The target is the DUF4154 domain-containing protein from Thioflexithrix psekupsensis.

Target sequence: MLVGGLHSGSALANTSVADEYQVKAVFLYNFANFVKWPEKAFSDDDSFYICVYGKDPFKKNLDIAVQGEKVQGRHILIKRSNLLAELLNCQVLFVSDSEASDLKNILKDIGNRPILTVSDIVDFAQAGGIIEFYLQSSNVRLMVNLAAARQVDLVISANLLRVSKIVKE

Starting nanobody, numbered sequentially along the chain: QVQLVESGGGLVQPGGSLRLSCAASGFTVSDRDMYWVRQAPGKGPEWLSHMNSIKGSAKYTDSVKGRFTISRDNAKNTLYLQMNSLKPDDTAVYYCVALDLWEGGRLYWGQGTQVTVSS

Folding the sequences together gives this model.
């Protein structure tokens, strides 16, 4: 009897959108470990904020990804708002696709604050955002705007850059 | 050559227990974020449990928290899901999933193991 119990590369359970935002949620969490913020980015409260601006595509996936986690002694906390002003103290800010038509104003209003801006809005990194998620062959890929990161004193680790595509300057 | 092979599924009565195993090859389970995901017929996937590679911490969705426990045995390169207090709503195919950040967030899925909870 032939035993066919192993299937190389099987993807029978793969589904599109739910898998995508599960992966992106894990990336948002990992950015806390692979990007270094200047000390001025933090109040003295012991919190590290990962924030979602606009319609939330992560749902509970983001809350689960950071459940009970700390980075450098700070508790990782999630904030969600449709009001950008409530999110200007965040370390990581995901700008939802629901806000795509206002992107230039959003980036202007963030200004020189040391916030790691992240989005899957098309051309987000080219427009001055720092990290853009895009899909290639069903994989989540990163486009990084290094000039934008440097402008706000964020240091992106070599390990993260090695797996990223870099915006031409 | 990443491979994930689930086992331990079967038929169980409500209130019963099962332990699922996921044997991994081609990578070390402690080097990847690992998940259990289930899919009931006609429904989308539900990401139940997560073991973080960096810290080894375990996380759960509300529907299974307190009933299911994710764990790993690094010597056997195996991920486990202990499922207690099983309900008919837990009936699904259960998948082991690995996330490889170094290949652009690539997901590797096992073939799944069927769990059926019914009288």
């Amino acid at each position: 009897m032939l035993v066919g119990g192993l299937h190389s590369g099987s993807a029978l359970a793969n589904t599109s959108v739910a898998d995508e935002y599960q992966v992106k949620a894990v990336f948002l969490y990992n950015f806390a470990n692979f990007v270094k913020w200047p000390e001025k980015a933090f109040s003295d409260d012991d919190s590290f904020y990962i924030c979602v601006y606009g319609k939330d595509p992560f749902k509970k996936n983001l809350d689960i990804a950071v459940q009970g986690e700390k980075v450098q002694g700070r508790h990782i906390l999630i904030k969600r708002s449709n009001l950008l002003a409530e999110l200007l103290n965040c370390q990581v800010l995901f700008v939802s696709d629901s806000e795509a038509s206002d992107l230039k104003n959003i980036l202007k209003d963030i200004g020189n604050r040391p916030i790691l801006t992240v989005s899957d809005i098309v051309d987000f990194a080219q427009a001055g955002g720092i990290i853009e998620f895009y899909l290639q062959s069903s994989n989540v890929r990163l486009m990084v705007n290094l000039a934008a990161a440097r402008q706000v004193d964020l240091v992106i680790s070599a390990n993260l850059l090695r797996v990223s595509k870099i915006v031409k300057e | 050559q990443v491979q994930l092979v689930e086992s331990g599924g079967g038929l169980v009565q409500p209130g019963g227990s099962l332990r699922l195993s996921c044997a991994a090859s081609g990578f070390t389970v402690s080097d990847r974020d690992m998940y259990w995901v289930r899919q009931a017929p006609g429904k989308g996937p539900e990401w139940l449990s997560h073991m973080n590679s960096i810290k080894g911490s375990a996380k759960y969705t509300d529907s299974v928290k307190g009933r299911f426990t994710i764990s790993r045995d690094n010597a056997k390169n195996t991920l486990y899901l202990q499922m207690n207090s099983l309900k008919p709503d837990d009936t699904a195919v259960y998948y082991c999933v690995a996330l490889d950040l170094w290949e652009g967030g690539r997901l590797y899925w096992g073939q799944g193991t069927q769990v059926t909870v019914s009288s």

All structures and binding outcomes here are computed predictions, not measurements.

## Leu99Phe and Leu107Glu

Once Leu99Phe and Leu107Glu are in place, the binder is predicted to bind far more loosely than the starting design, which remains the baseline. Both CDR3 leucines rest on a target helix, Leu99 against Val23 and Val26, and Leu107 against Asp19 and Val23. The variant has no reliable placement. A glutamate near target Asp19 could be repelled, though the bulkier phenylalanine may also contribute.

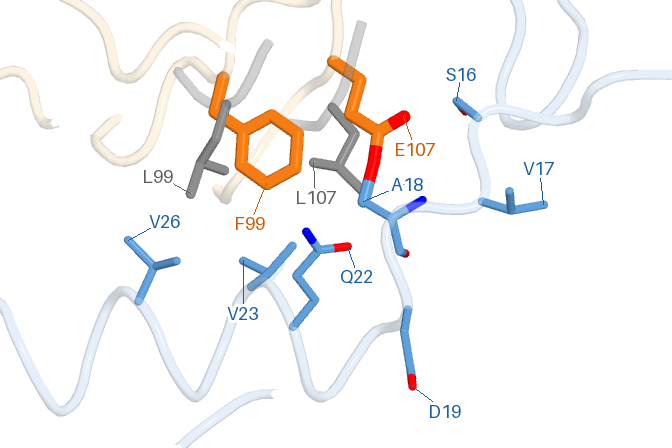
Leu99Phe and Leu107Glu near target Asp19, Val23 and Val26, with old side chains gray, new ones orange and target residues blue. Throughout, dashed lines are the polar contacts of just the one model drawn; the discussion ignores those that don't recur across predictions.

## Gly105Arg

In the Gly105Arg variant, predicted recognition of the target is poorer than in the baseline. CDR3 Gly105 only grazes the target. Arginine reaches target Phe27, Val140, Arg141 and Val163, and position 105 takes over Gly104's backbone hydrogen bond to Val140. Those gains bring a positive charge close to target Arg141, which may outweigh them.

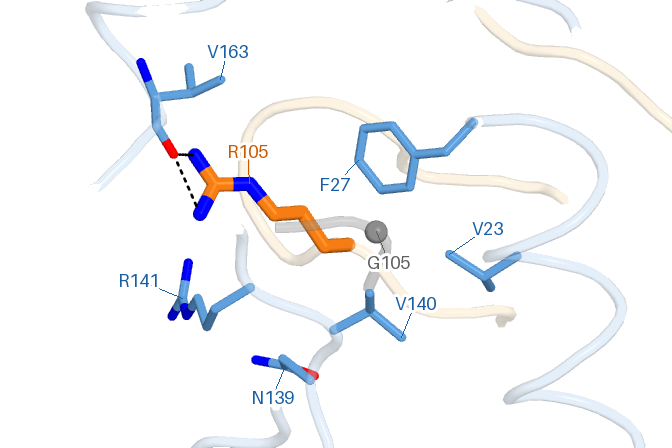
Gly105Arg with target Phe27, Val140, Arg141 and Val163.

## Leu101Tyr and Gly105Val

Computed against the baseline, Leu101Tyr with Gly105Val is strongly negative for binding. CDR3 Leu101 normally sits against target Phe27 and Asn30. Both replacements add bulk near Phe27, so crowding is plausible, but the variant's position is too uncertain to show it.

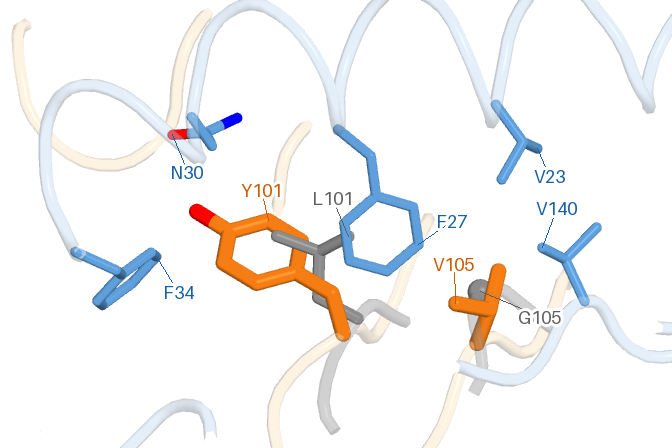
Leu101Tyr and Gly105Val near target Val23, Phe27 and Asn30.

## Leu101Asp and Gly105Asp

The binder with Leu101Asp and Gly105Asp is a much weaker predicted hit than the baseline. No dependable complex emerges. Both positions face target Phe27, and carboxylates would probably shed water at this oily surface with little in return.

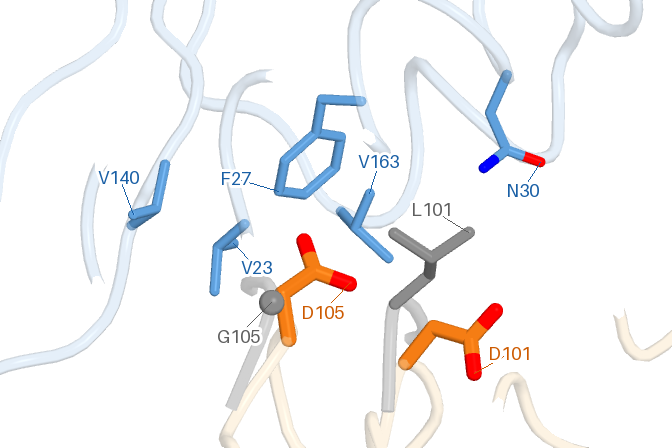
Leu101Asp and Gly105Asp overlaid on the baseline pose, near target Phe27, Asn30 and Val140.

## Ser57Tyr and Gly105Leu

It seems from the prediction that the Ser57Tyr and Gly105Leu variant binds far less strongly than the baseline. Its docking is unresolved. Tyrosine removes the small CDR2 hydroxyl that hydrogen bonds to target Glu69, while leucine fills space that glycine leaves open. Either could be responsible.

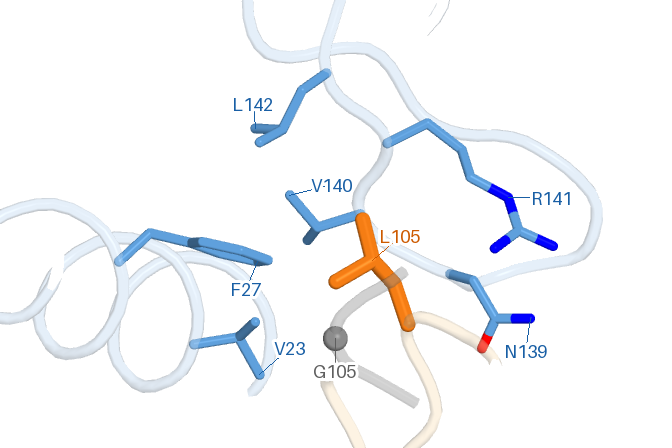
Gly105Leu overlaid on the baseline pose, near target Val23, Phe27 and Val140.

## Leu99Ile and Leu101His

With Leu99Ile and Leu101His, the binder is expected to hold the target far more loosely, and it finds no convincing orientation. Isoleucine moves the branch point of the side chain facing target Val23 and Val26, and histidine brings a polar ring to Phe27. Together they may spoil the leucines' fit along the helix.

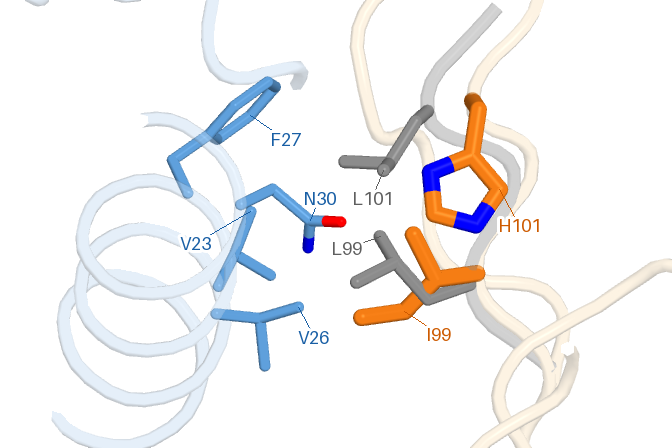
Leu99Ile and Leu101His overlaid on the baseline pose, with target Val23, Val26, Phe27 and Asn30.

## Trp102Tyr and Glu103Leu

In the Trp102Tyr and Glu103Leu variant, modelled recognition is much poorer than in the baseline. CDR3 Trp102 covers target Phe34 and Val163, while Glu103 brushes Asn139 and Arg141. Without a trustworthy complex, a smaller ring and the loss of a negative charge near target Arg141 are both possible explanations.

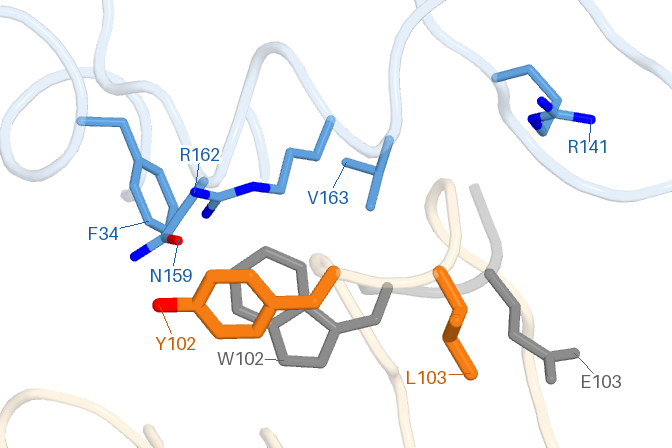
Trp102Tyr and Glu103Leu near target Phe34, Arg141 and Val163.

## Tyr35Gln and Trp102Met

For Tyr35Gln with Trp102Met, the computed outcome is negative for binding. CDR1 position 35 only skims target Gln22 and Val26, before and after. Methionine keeps the contacts with target Phe34 and Val163 and adds Leu160, but the binder shifts and framework Trp47 leaves target Asp19. A flexible chain may substitute imperfectly for the broad indole, although that effect is not isolated.

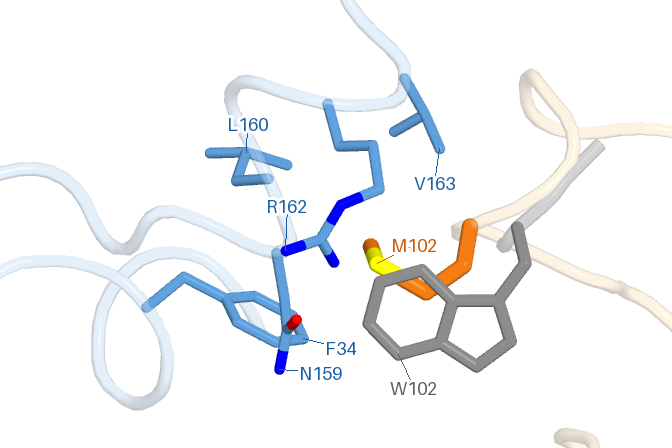
Trp102Met with target Phe34, Leu160 and Val163.

## Gly104Asn and Gly105Asp

The binder with Gly104Asn and Gly105Asp is a far weaker predicted hit, with no credible bound arrangement. In the baseline, Gly104 makes a backbone hydrogen bond with Val140 on a target strand. Replacing both glycines may keep the loop from approaching that closely.

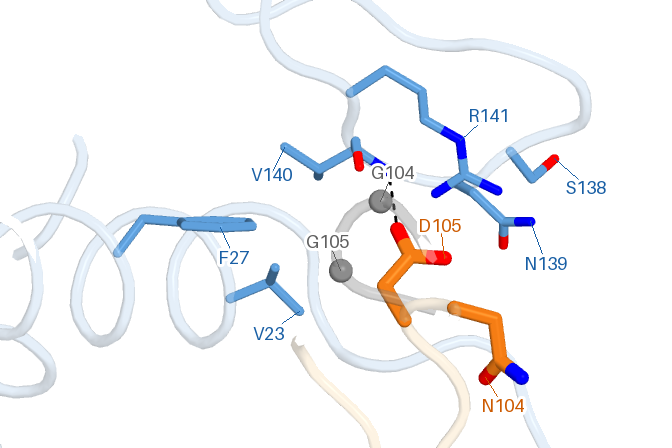
Gly104Asn and Gly105Asp beside target Asn139, Val140 and Arg141.

## Lys55Leu and Trp102Gly

The Lys55Leu and Trp102Gly variant appears in the model to bind much less strongly than the baseline. It cannot be placed reliably. Leucine cannot make CDR2 Lys55's salt bridge to target Glu69 or its hydrogen bond to the Lys70 backbone, and glycine offers no side chain to Phe34 and Val163.

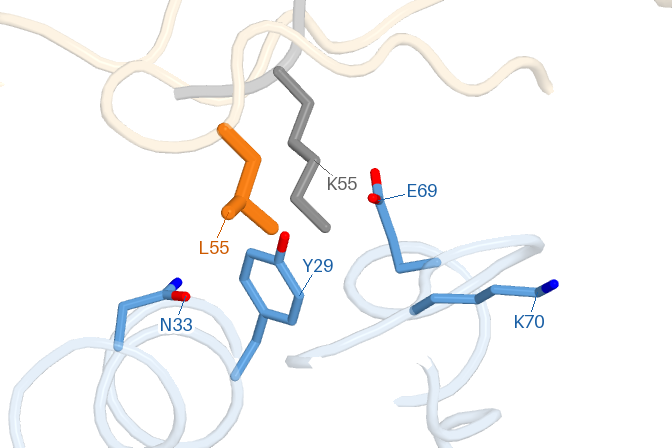
Lys55Leu near target Glu69 and Lys70.

## Ile54Leu

Once Ile54Leu is introduced, the binder is predicted to bind far more tightly, and this becomes the baseline. In CDR2, isoleucine contacts target Phe34, whereas leucine lies against Tyr29 and Asn33. The binder shifts, with Trp102 gaining target Phe27 and Asn30 and Leu107 losing Asp19. Moving the branch one carbon outward probably lets both loops settle better on the helix.

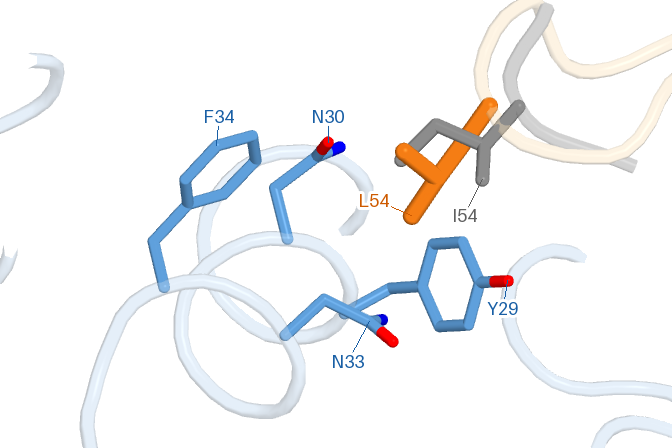
Ile54Leu with target Tyr29, Asn30, Asn33 and Phe34.

## Asn52Asp and Leu99Met

In the Asn52Asp and Leu99Met variant, predicted recognition improves over the baseline, and both replacements are carried forward. Position 99 trades target Val26 for Gln22 while keeping Val23. The pose moves, and the binder's N-terminus meets target Ala11, Leu12 and Ala13. In CDR2, Asp52 swaps a hydrogen bond to target Glu69 for a nearby like charge, which looks unfavorable. The gain may therefore come from methionine and the shift, but neither replacement is tested alone.

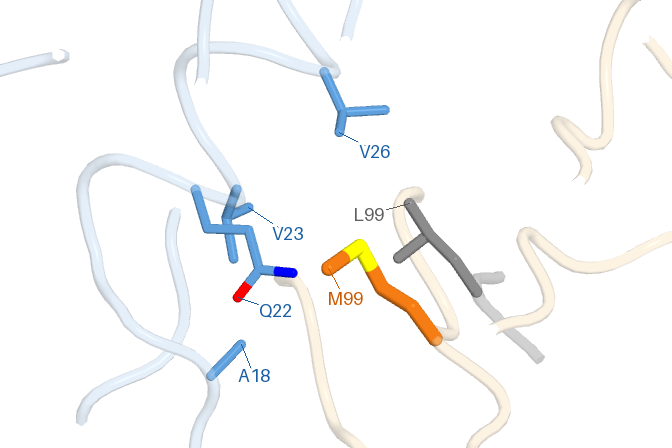
Leu99Met with target Gln22, Val23 and Val26.

## Asp52Asn and Lys55His

Computed against this baseline, Asp52Asn with Lys55His is negative for binding. Asn52 restores its hydrogen bond to target Glu69, but His55 makes only glancing contact, losing the salt bridge and the bond to the target Lys70 backbone. The long, charged lysine seems to matter more than the restored bond.

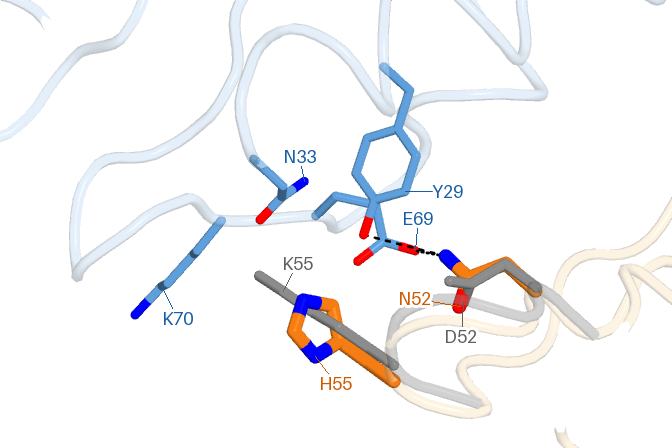
Asp52Asn and Lys55His with target Tyr29, Glu69 and Lys70.

## Leu107Phe and Tyr108Lys

The binder with Leu107Phe and Tyr108Lys is a stronger predicted hit and becomes the baseline. Leu107 has drifted toward target Ser16, Val17 and Ala18, and phenylalanine returns this position to Asp19 and Val23. Met99 also regains target Val26. Lys108 gives up tyrosine's contacts with target Ala13 and Thr15, and the binder's N-terminal contacts disappear. Seating CDR3 on the helix apparently counts for more, though the credit cannot be divided between the replacements.

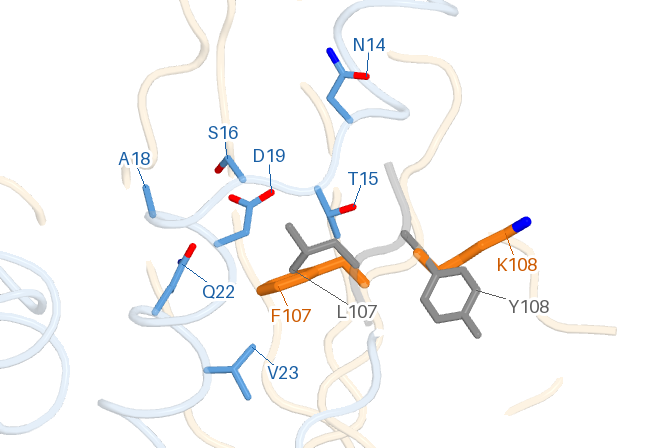
Leu107Phe and Tyr108Lys near target Thr15, Asp19 and Val23.

## Tyr35Asn and Leu54Gln

It seems that the Tyr35Asn and Leu54Gln variant binds far less strongly in the model, which yields no firm pose. Leu54 now touches target Tyr29, Asn33 and Phe34, and a polar amide probably suits those rings poorly. Tyr35 has little target contact but could support the binder's loops.

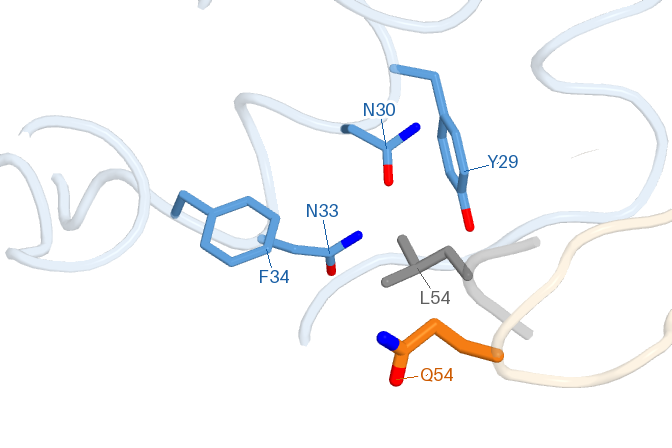
Leu54Gln near target Tyr29, Asn33 and Phe34.

## Gly104Leu

With Gly104Leu alone, the binder is expected to bind far more loosely than the baseline. Leucine contacts target Asn139 and Arg141, but the backbone hydrogen bond to Val140 is gone. The binder shifts, and Trp102 loses target Phe27 and Asn30 while picking up Leu160. The side chain likely pushes the loop off the strand.

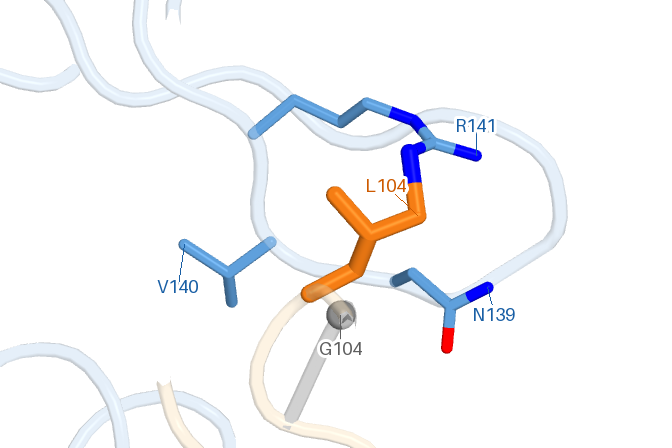
Gly104Leu beside target Asn139, Val140 and Arg141.

## Gly105Ala and Arg106Tyr

In the Gly105Ala and Arg106Tyr variant, predicted recognition is poorer, so the baseline stands. Tyrosine keeps arginine's hydrogen bond to target Asn139 and removes a like charge near Arg141. Alanine contacts target Val23, but Met99 loses that contact. Even a methyl may disturb the loop, though the contacts do not clearly explain the decline.

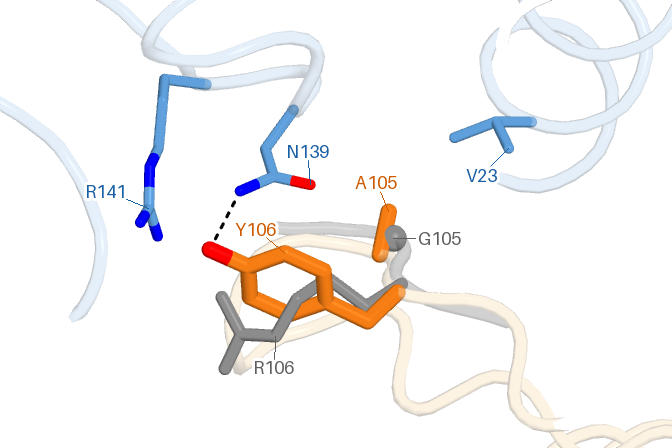
Gly105Ala and Arg106Tyr with target Val23, Asn139 and Arg141.

## The resulting design

The best design carries Asn52Asp, Ile54Leu, Leu99Met, Leu107Phe and Tyr108Lys. It has a confidently modelled interface and is predicted to bind far better than the start.

Final sequence: QVQLVESGGGLVQPGGSLRLSCAASGFTVSDRDMYWVRQAPGKGPEWLSHMDSLKGSAKYTDSVKGRFTISRDNAKNTLYLQMNSLKPDDTAVYYCVAMDLWEGGRFKWGQGTQVTVSS

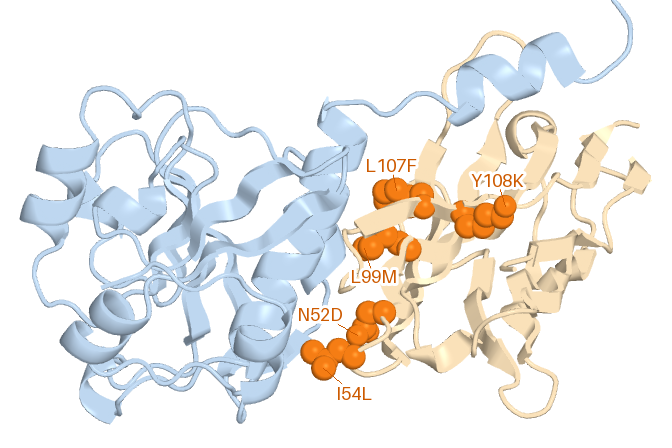
The final complex, with the target pale blue, the binder pale orange and side chains that differ from the start as orange spheres.

The predictions favor well-fitted hydrophobic side chains along the target helix from Asp19 to Phe34. On the binder, that means Phe107 and Met99 around target Val23, Leu101 at Phe27, Trp102 spanning Phe27, Phe34 and Val163, and Leu54 at Tyr29, Asn33 and Phe34. Leucine over isoleucine at 54 is the clearest single gain.

Target Glu69 calls for charged and polar partners, supplied by binder Lys55, Lys59 and Ser57. At target Val140, the predictions favor backbone pairing through Gly104, with glycine kept at 105 too. They argue against bulk at those glycines, charged or polar replacements on the hydrophobic face, and giving up Lys55 or Trp102, although most of that evidence comes from paired replacements.